Researcher: The target is an ABM domain-containing protein from Listeria: MLHIEARITIKAEQTNAFLQAAQEVIAATRAEVGNHGYELVQSTENETVYYMLEKWEDMDAITKHNESKHFKNFQKLAANFVAKPLEIAVLTPIER

The starting nanobody, numbered sequentially along its chain, is: EVQLVESGGGLVQAGGSLRLSCVASGIKNKLFYLAWYRQPPGNERDWVATIFNELILYADSVKGRFTVSRDNAKNTLYLQMNSLEPEDTATYYCWDTFRRIWGQGTLVTVSS

In silico complex, binder last:
Amino acid sequence: MLHIEARITIKAEQTNAFLQAAQEVIAATRAEVGNHGYELVQSTENETVYYMLEKWEDMDAITKHNESKHFKNFQKLAANFVAKPLEIAVLTPIER
Amino acid sequence: EVQLVESGGGLVQAGGSLRLSCVASGIKNKLFYLAWYRQPPGNERDWVATIFNELILYADSVKGRFTVSRDNAKNTLYLQMNSLEPEDTATYYCWDTFRRIWGQGTLVTVSS
Repeated sequence: MLHIEARITIKAEQTNAFLQAAQEVIAATRAEVGNHGYELVQSTENETVYYMLEKWEDMDAITKHNESKHFKNFQKLAANFVAKPLEIAVLTPIER
Repeated sequence: EVQLVESGGGLVQAGGSLRLSCVASGIKNKLFYLAWYRQPPGNERDWVATIFNELILYADSVKGRFTVSRDNAKNTLYLQMNSLEPEDTATYYCWDTFRRIWGQGTLVTVSS
């Protein structure tokens, strides 16, 4: 089991476009065989900062996700609403 | 075993162009989240450009002058730099965001 924390910083004026695009990619990602969780959350300290909290079976599942049509479509839209590059941490759980 | 090797740096006159390459070796999957950074002499490392599949981003200081691209068959990231200015003088580094690996850097010197 691998965890990903993706920190997403949004242009404030693009928030609705971001949330609309996120709904679609979340639904499609949760249907992927190797996905065990995909949740969008917001920072309590900076309302333009969001995190995608992800759980994946293994690195192969993450690779297949990155090749998926729904993720690539999200990436095309993301150029319009992100303020800077997504920040990624790939993590392992401490406990099972 | 993943390695990033930059090349294409050199001395160029202001207004000139240069293309940098970053060859990624040892990658066994198609997980690519690559970026260019630069470190001017005596300064900190600054973000330049990012390519993550369809997501392509540029720092404001290089928009319209620099273009990042990727050749999947060669596992190579490119940075086409046009209209170079003396302020673009730096060591340019390739960065793999998922694997957190830097290349060795390639020096670009822009003379006036």

Modeller: The structures and binding changes here are all computed, not measured.

Researcher: The first round is Asn53Ala in the binder's CDR2. Asn53 hydrogen-bonds to target Gln75 and the backbone of Asn66. Is predicted binding tighter, looser or the same?

Modeller: Far looser, with no reliable docked position. Alanine cannot make those bonds, though the cause may instead be a loop conformation that asparagine adopts more easily.

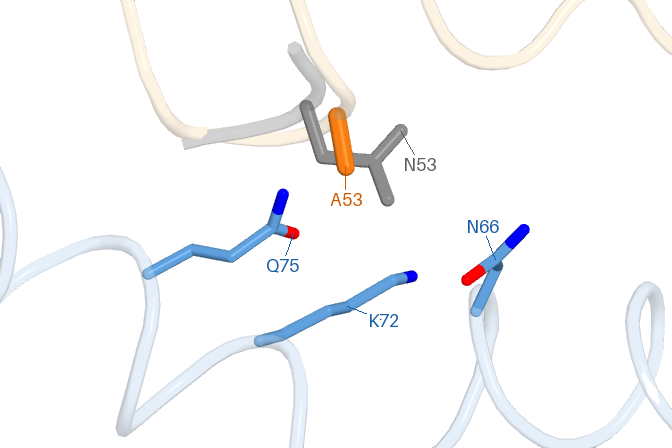
Asn53Ala near target Asn66, Lys72 and Gln75, with the old side chain gray, the new one orange and target residues blue. These views use one predicted model apiece and draw its polar contacts as dashes; the discussion ignores those that don't recur across predictions.

Researcher: Phe98 in CDR3 rests on target Ile88. Does Phe98Val bind more strongly than the incumbent, our best design so far?

Modeller: No, predicted binding weakens. Valine only grazes target Val90, and binder Leu31 and Thr97 lose their packing. It is probably too short to cover this hydrophobic strand.

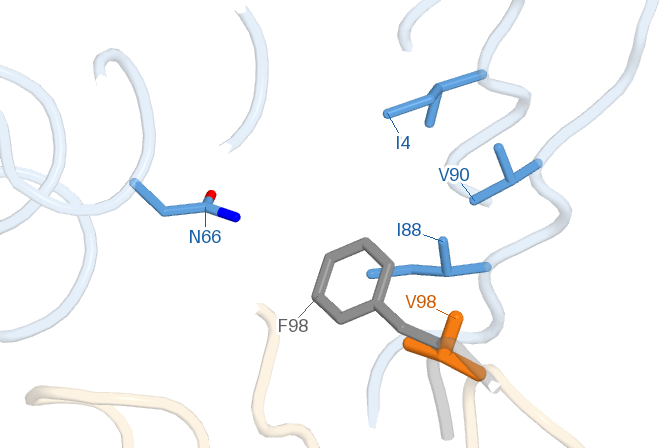
Phe98Val near target Ile88 and Val90.

Researcher: Leu31 in CDR1 lies against target Ile62 and Asn66. Is Leu31Tyr an improvement or a liability?

Modeller: A serious predicted liability. Tyrosine finds no lasting contact, and binder Leu55 leaves target Gln75. The ring may fit poorly beside this helix.

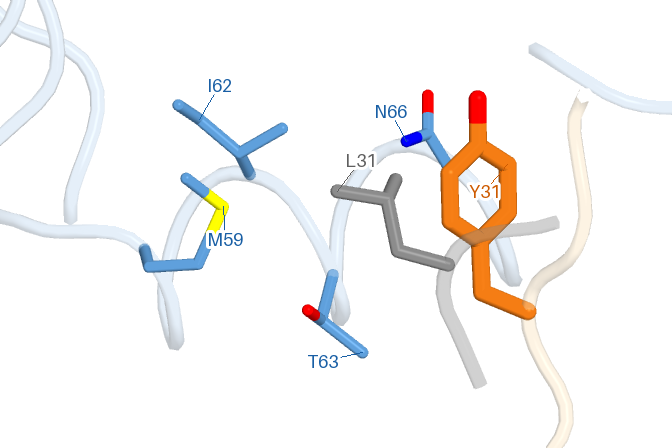
Leu31Tyr near target Ile62 and Asn66.

Researcher: What is the verdict on Leu57Phe in CDR2, where leucine touches Val82 and Pro85 in a target loop?

Modeller: Much looser in the prediction, with no convincing complex. Both side chains are hydrophobic, so shape presumably matters here.

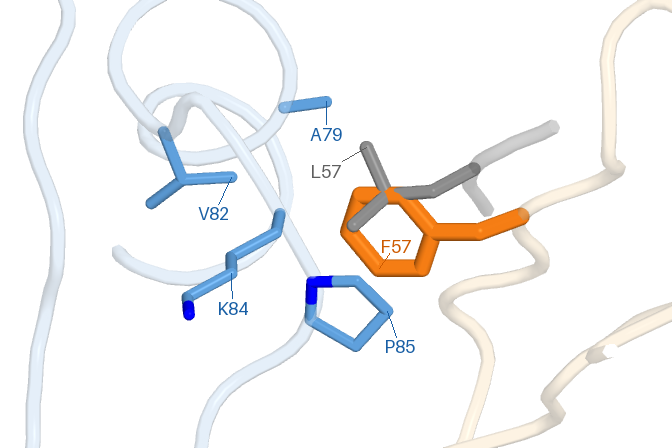
Leu57Phe near target Val82 and Pro85.

Researcher: Leu55, also in CDR2, sits on the target helix at Gln75, Ala78 and Ala79. Does Leu55Pro strengthen binding?

Modeller: No, computed binding weakens sharply and the placement becomes uncertain. Small alanines leave a surface that leucine can cover, whereas proline lacks the reach and may distort the loop.

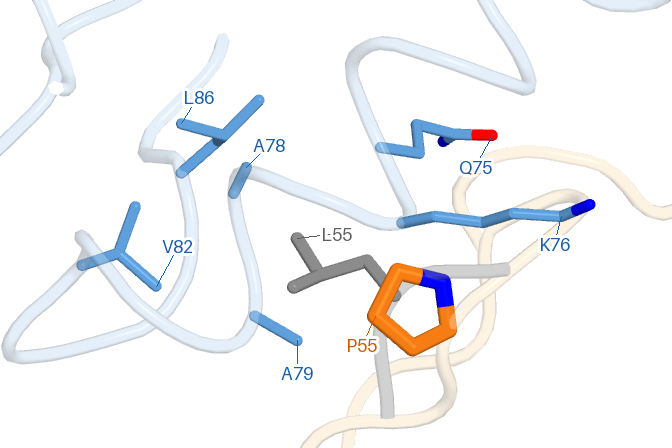
Leu55Pro near target Gln75, Ala78 and Ala79.

Researcher: Back at Leu57, over target Val82 and Pro85, does Leu57Gln help or hurt?

Modeller: It is predicted to hurt badly. Glutamine keeps Pro85 but loses Val82, and CDR1 now meets the target through Phe32 instead of Leu31. A polar amide seems a poor match for this nonpolar patch.

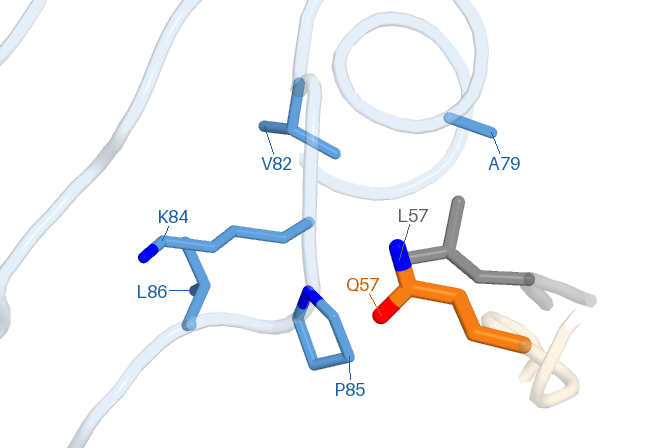
Leu57Gln near target Val82 and Pro85.

Researcher: Now Phe52Asn with Arg100Asn. Phe52 in CDR2 contacts target Asn66 and Phe71, and its backbone bonds to Gln75. Arg100 in CDR3 hydrogen-bonds to target Ile88's backbone. Tighter, looser or unchanged?

Modeller: Far looser as modelled, with no dependable binding position. Losing the aromatic packing is a plausible cause, but this round cannot separate the mutations.

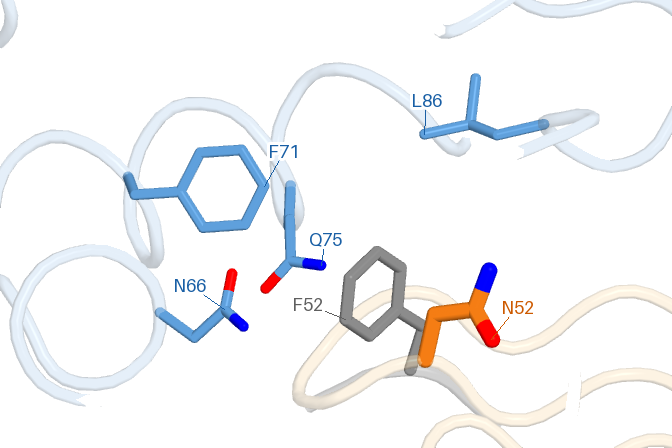
Phe52Asn near target Asn66, Phe71 and Gln75.

Researcher: Does Phe98Leu, replacing the ring on target Ile88, give stronger binding?

Modeller: No, it is predicted to be much weaker. Leucine still touches Ile88, but binder Leu31 and Phe52 lose contact with target Asn66, and new contacts from binder Lys30 and Phe32 do not compensate. Given valine's result too, the broad ring may help seat the whole binder.

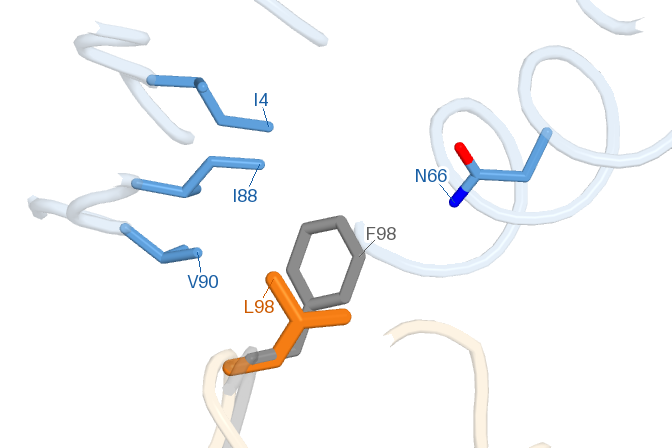
Phe98Leu near target Ile88 and Val90.

Researcher: Is Leu31Arg, at the contact with target Ile62 and Asn66, a gain or a liability?

Modeller: A large predicted liability, leaving no credible docking. Like tyrosine, arginine is larger and more polar than leucine, and may unsettle CDR1.

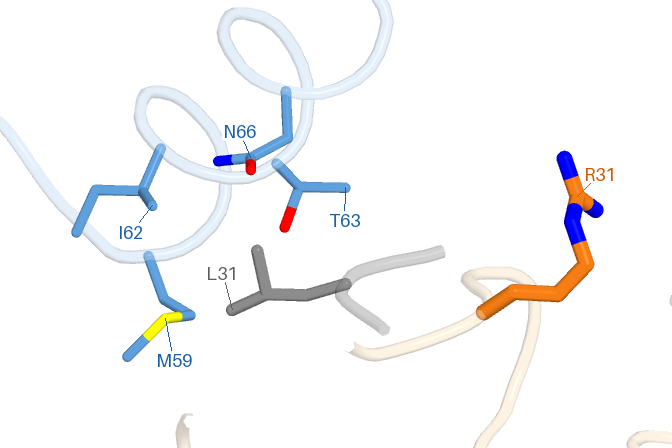
Leu31Arg, laid onto the earlier design's pose, near target Ile62 and Asn66.

Researcher: Give a verdict on Asn53Lys, which replaces the amide bonded to target Asn66 and Gln75.

Modeller: Far looser by prediction, and the binder cannot be placed with confidence. Lysine may share alanine's difficulty with the loop shape, and it brings positive charge near target Lys72.

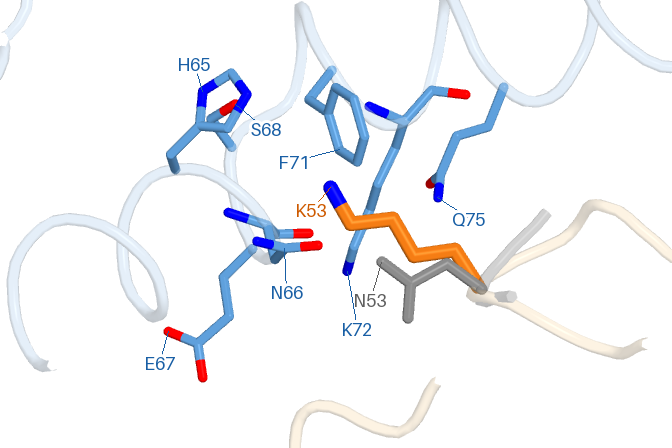
Asn53Lys, laid onto the earlier design's pose, near target Asn66, Lys72 and Gln75.

Researcher: Asn53Gly removes that same hydrogen-bonding side chain entirely. Does it bind more strongly than the incumbent?

Modeller: Yes, stronger binding is predicted, and it becomes the incumbent. Glycine only brushes target Gln75, but the backbone of binder Glu54 gains a hydrogen bond to that residue. So asparagine's bonds are dispensable. Glycine and asparagine both tolerate backbone angles that strain other residues, which suggests the loop needs such a turn.

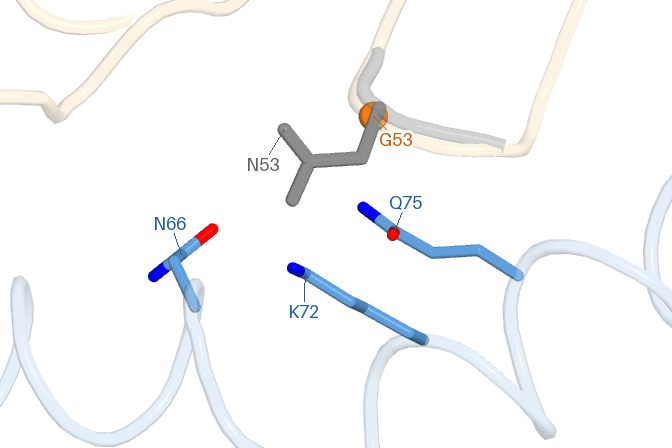
Asn53Gly near target Asn66, Lys72 and Gln75.

Researcher: With Gly53 just skimming target Gln75, is Gly53Gln helpful or harmful?

Modeller: Very harmful in the prediction, although glutamine restores the bond to target Asn66's backbone and packs against Gln75. The contacts don't explain the loss, but a preference for an unusual turn would.

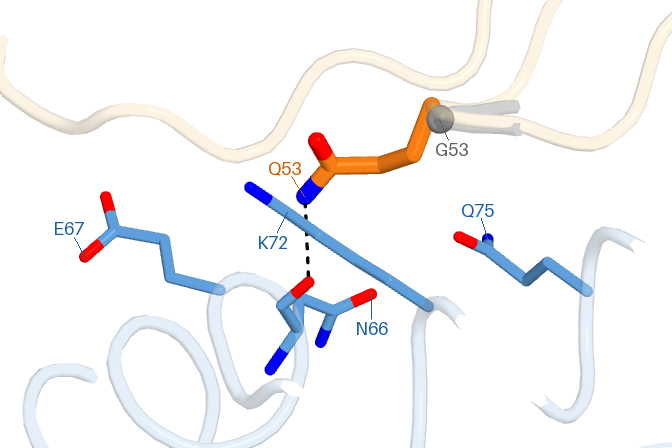
Gly53Gln near target Asn66 and Gln75.

Researcher: Thr97 in CDR3 leans on target Ile88. Is Thr97Glu tighter, looser or the same?

Modeller: Tighter, as computed, so it joins Gly53 in the incumbent. Glutamate keeps the packing and adds a hydrogen bond to Ile88's backbone, probably because it is long enough to reach the strand's edge. Elsewhere, binder Lys30 forms a salt bridge with target Glu67, and binder Phe32 meets target Met59 and Thr63. Binder Leu31 loses its contacts, and Phe52 leaves target Asn66, so the gain may not be purely local.

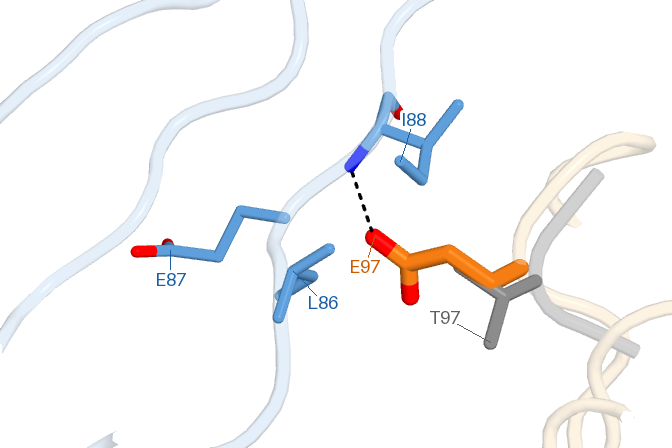
Thr97Glu near target Leu86, Glu87 and Ile88.

Researcher: Arg100 bonds to target Ile88's backbone. Does Arg100Lys bring stronger binding?

Modeller: No, predicted binding roughly matches the incumbent, which keeps arginine. Lysine makes the same bond, as suits another long hydrogen-bond donor.

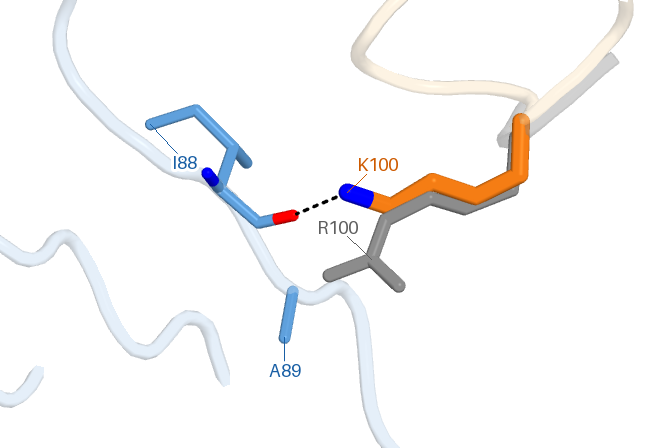
Arg100Lys near target Ile88 and Ala89.

Researcher: In CDR1, Asn29 hardly reaches target Met59, and Lys30 pairs with target Glu67. Is Asn29Tyr with Lys30Pro an improvement or a liability?

Modeller: A predicted improvement, and both are carried forward. Tyrosine packs against Met59 and proline against target Thr63, while the salt bridge goes and binder Phe32 leaves Met59. A ring suits methionine's nonpolar side chain, and proline may stiffen the loop, but neither can be credited alone.

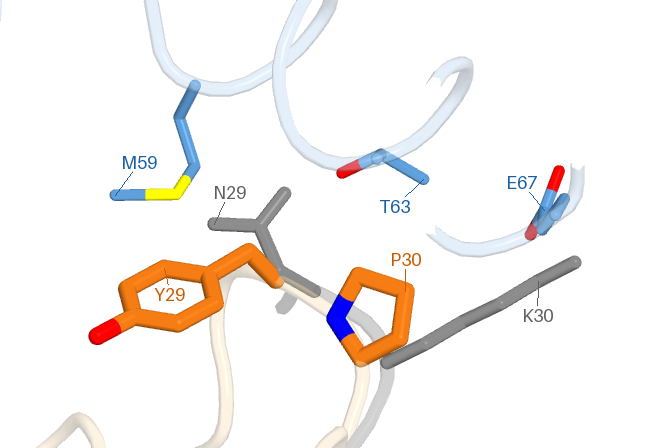
Asn29Tyr and Lys30Pro near target Met59, Thr63 and Glu67.

Researcher: Leu57 now touches target Ala79 as well as Val82 and Pro85. What is the verdict on Leu57Pro?

Modeller: Much looser in the model, with no trustworthy complex. Proline probably cannot span the patch and may disturb the backbone. Neither a ring nor an amide replaces this leucine either.

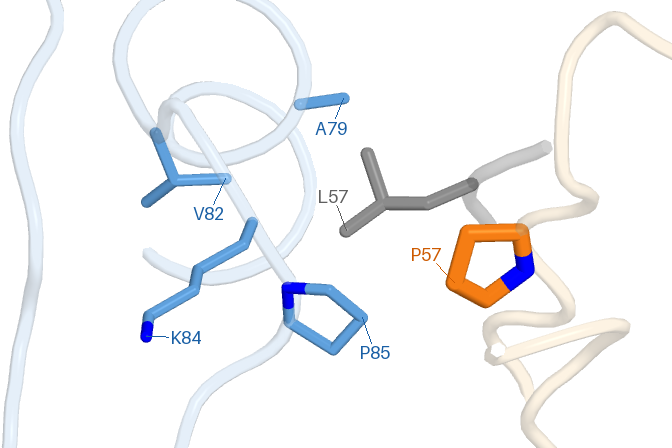
Leu57Pro near target Ala79, Val82 and Pro85.

Researcher: Tyr33 in CDR1 packs against target Leu86 and Ile88 and bonds to Leu86's backbone. Leu55 covers target Gln75, Ala78 and Ala79. Does Tyr33Phe with Leu55Ile strengthen binding?

Modeller: No, predicted binding falls steeply, and no clear docking emerges. Phenylalanine lacks the hydrogen-bonding hydroxyl, and isoleucine branches closer to the backbone than leucine. Either or both could be responsible.

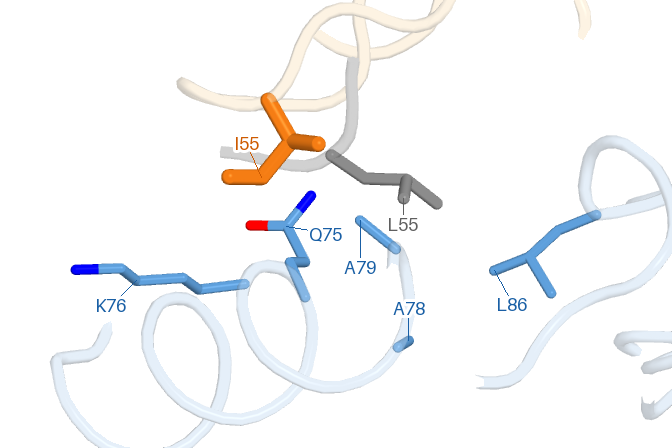
Leu55Ile near target Gln75, Ala78 and Ala79.

Researcher: Does Arg100Val, replacing the side chain at the bond to target Ile88's backbone, help or hurt?

Modeller: Neither; it is predicted to be about neutral, and arginine stays. Valine makes no consistent target contact, so that bond apparently adds little in this design. This points toward Phe52Asn as the trouble in the earlier pair, without proving it.

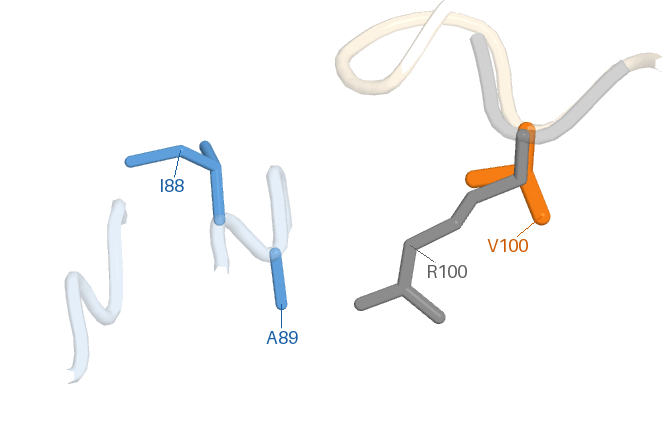
Arg100Val near target Ile88 and Ala89.

Researcher: Phe52 rests on target Phe71, with its backbone bonded to Gln75. Is Phe52Leu tighter, looser or the same?

Modeller: Far looser, by prediction. Leucine packs against Gln75 but loses both Phe71 and the backbone bond, and new contacts elsewhere do not make up for it. Ring-against-ring packing likely holds CDR2 in place.

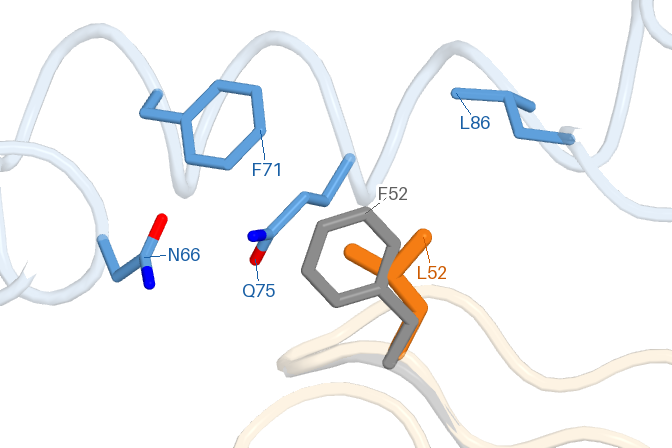
Phe52Leu near target Phe71 and Gln75.

Researcher: Which design is best overall?

Modeller: The one carrying Asn29Tyr, Lys30Pro, Asn53Gly and Thr97Glu. It is predicted to bind far better than the start, with a confidently modelled interface: EVQLVESGGGLVQAGGSLRLSCVASGIKYPLFYLAWYRQPPGNERDWVATIFGELILYADSVKGRFTVSRDNAKNTLYLQMNSLEPEDTATYYCWDEFRRIWGQGTLVTVSS

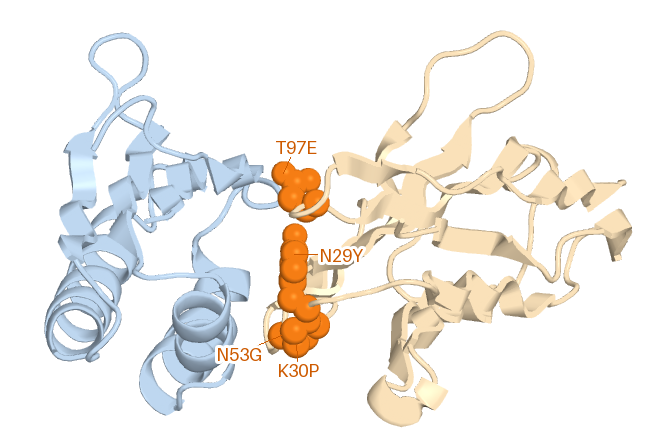
The whole final complex, with the target pale blue, the binder pale orange and side chains that differ from the start as orange spheres.

Researcher: What does this target want from a binder?

Modeller: The predictions favor closely fitted nonpolar side chains, supported by hydrogen bonds involving backbone atoms. In CDR2, that means aromatic Phe52 against target Phe71, Leu55 on the helix around Ala78, and Leu57 over Ala79, Val82 and Pro85. Glycine is preferred at binder position 53, where Glu54 next door then bonds to target Gln75.

Along target Leu86 to Val90, they favor Phe98's ring and Glu97's bond to the Ile88 backbone. Binder Tyr33 also bonds there and is worth keeping, though it is never changed alone. Binder position 100 tolerates lysine or valine. On the helix at target Met59 and Thr63, the binder's Tyr29 and Pro30 are favored as a pair.

They disfavor shrinking either Phe52 or Phe98, putting proline at binder position 55 or 57, swapping Leu57 for an aromatic or polar residue, enlarging Leu31, and placing alanine, lysine or glutamine at 53. An added hydrogen bond alone is no guarantee of better predicted binding.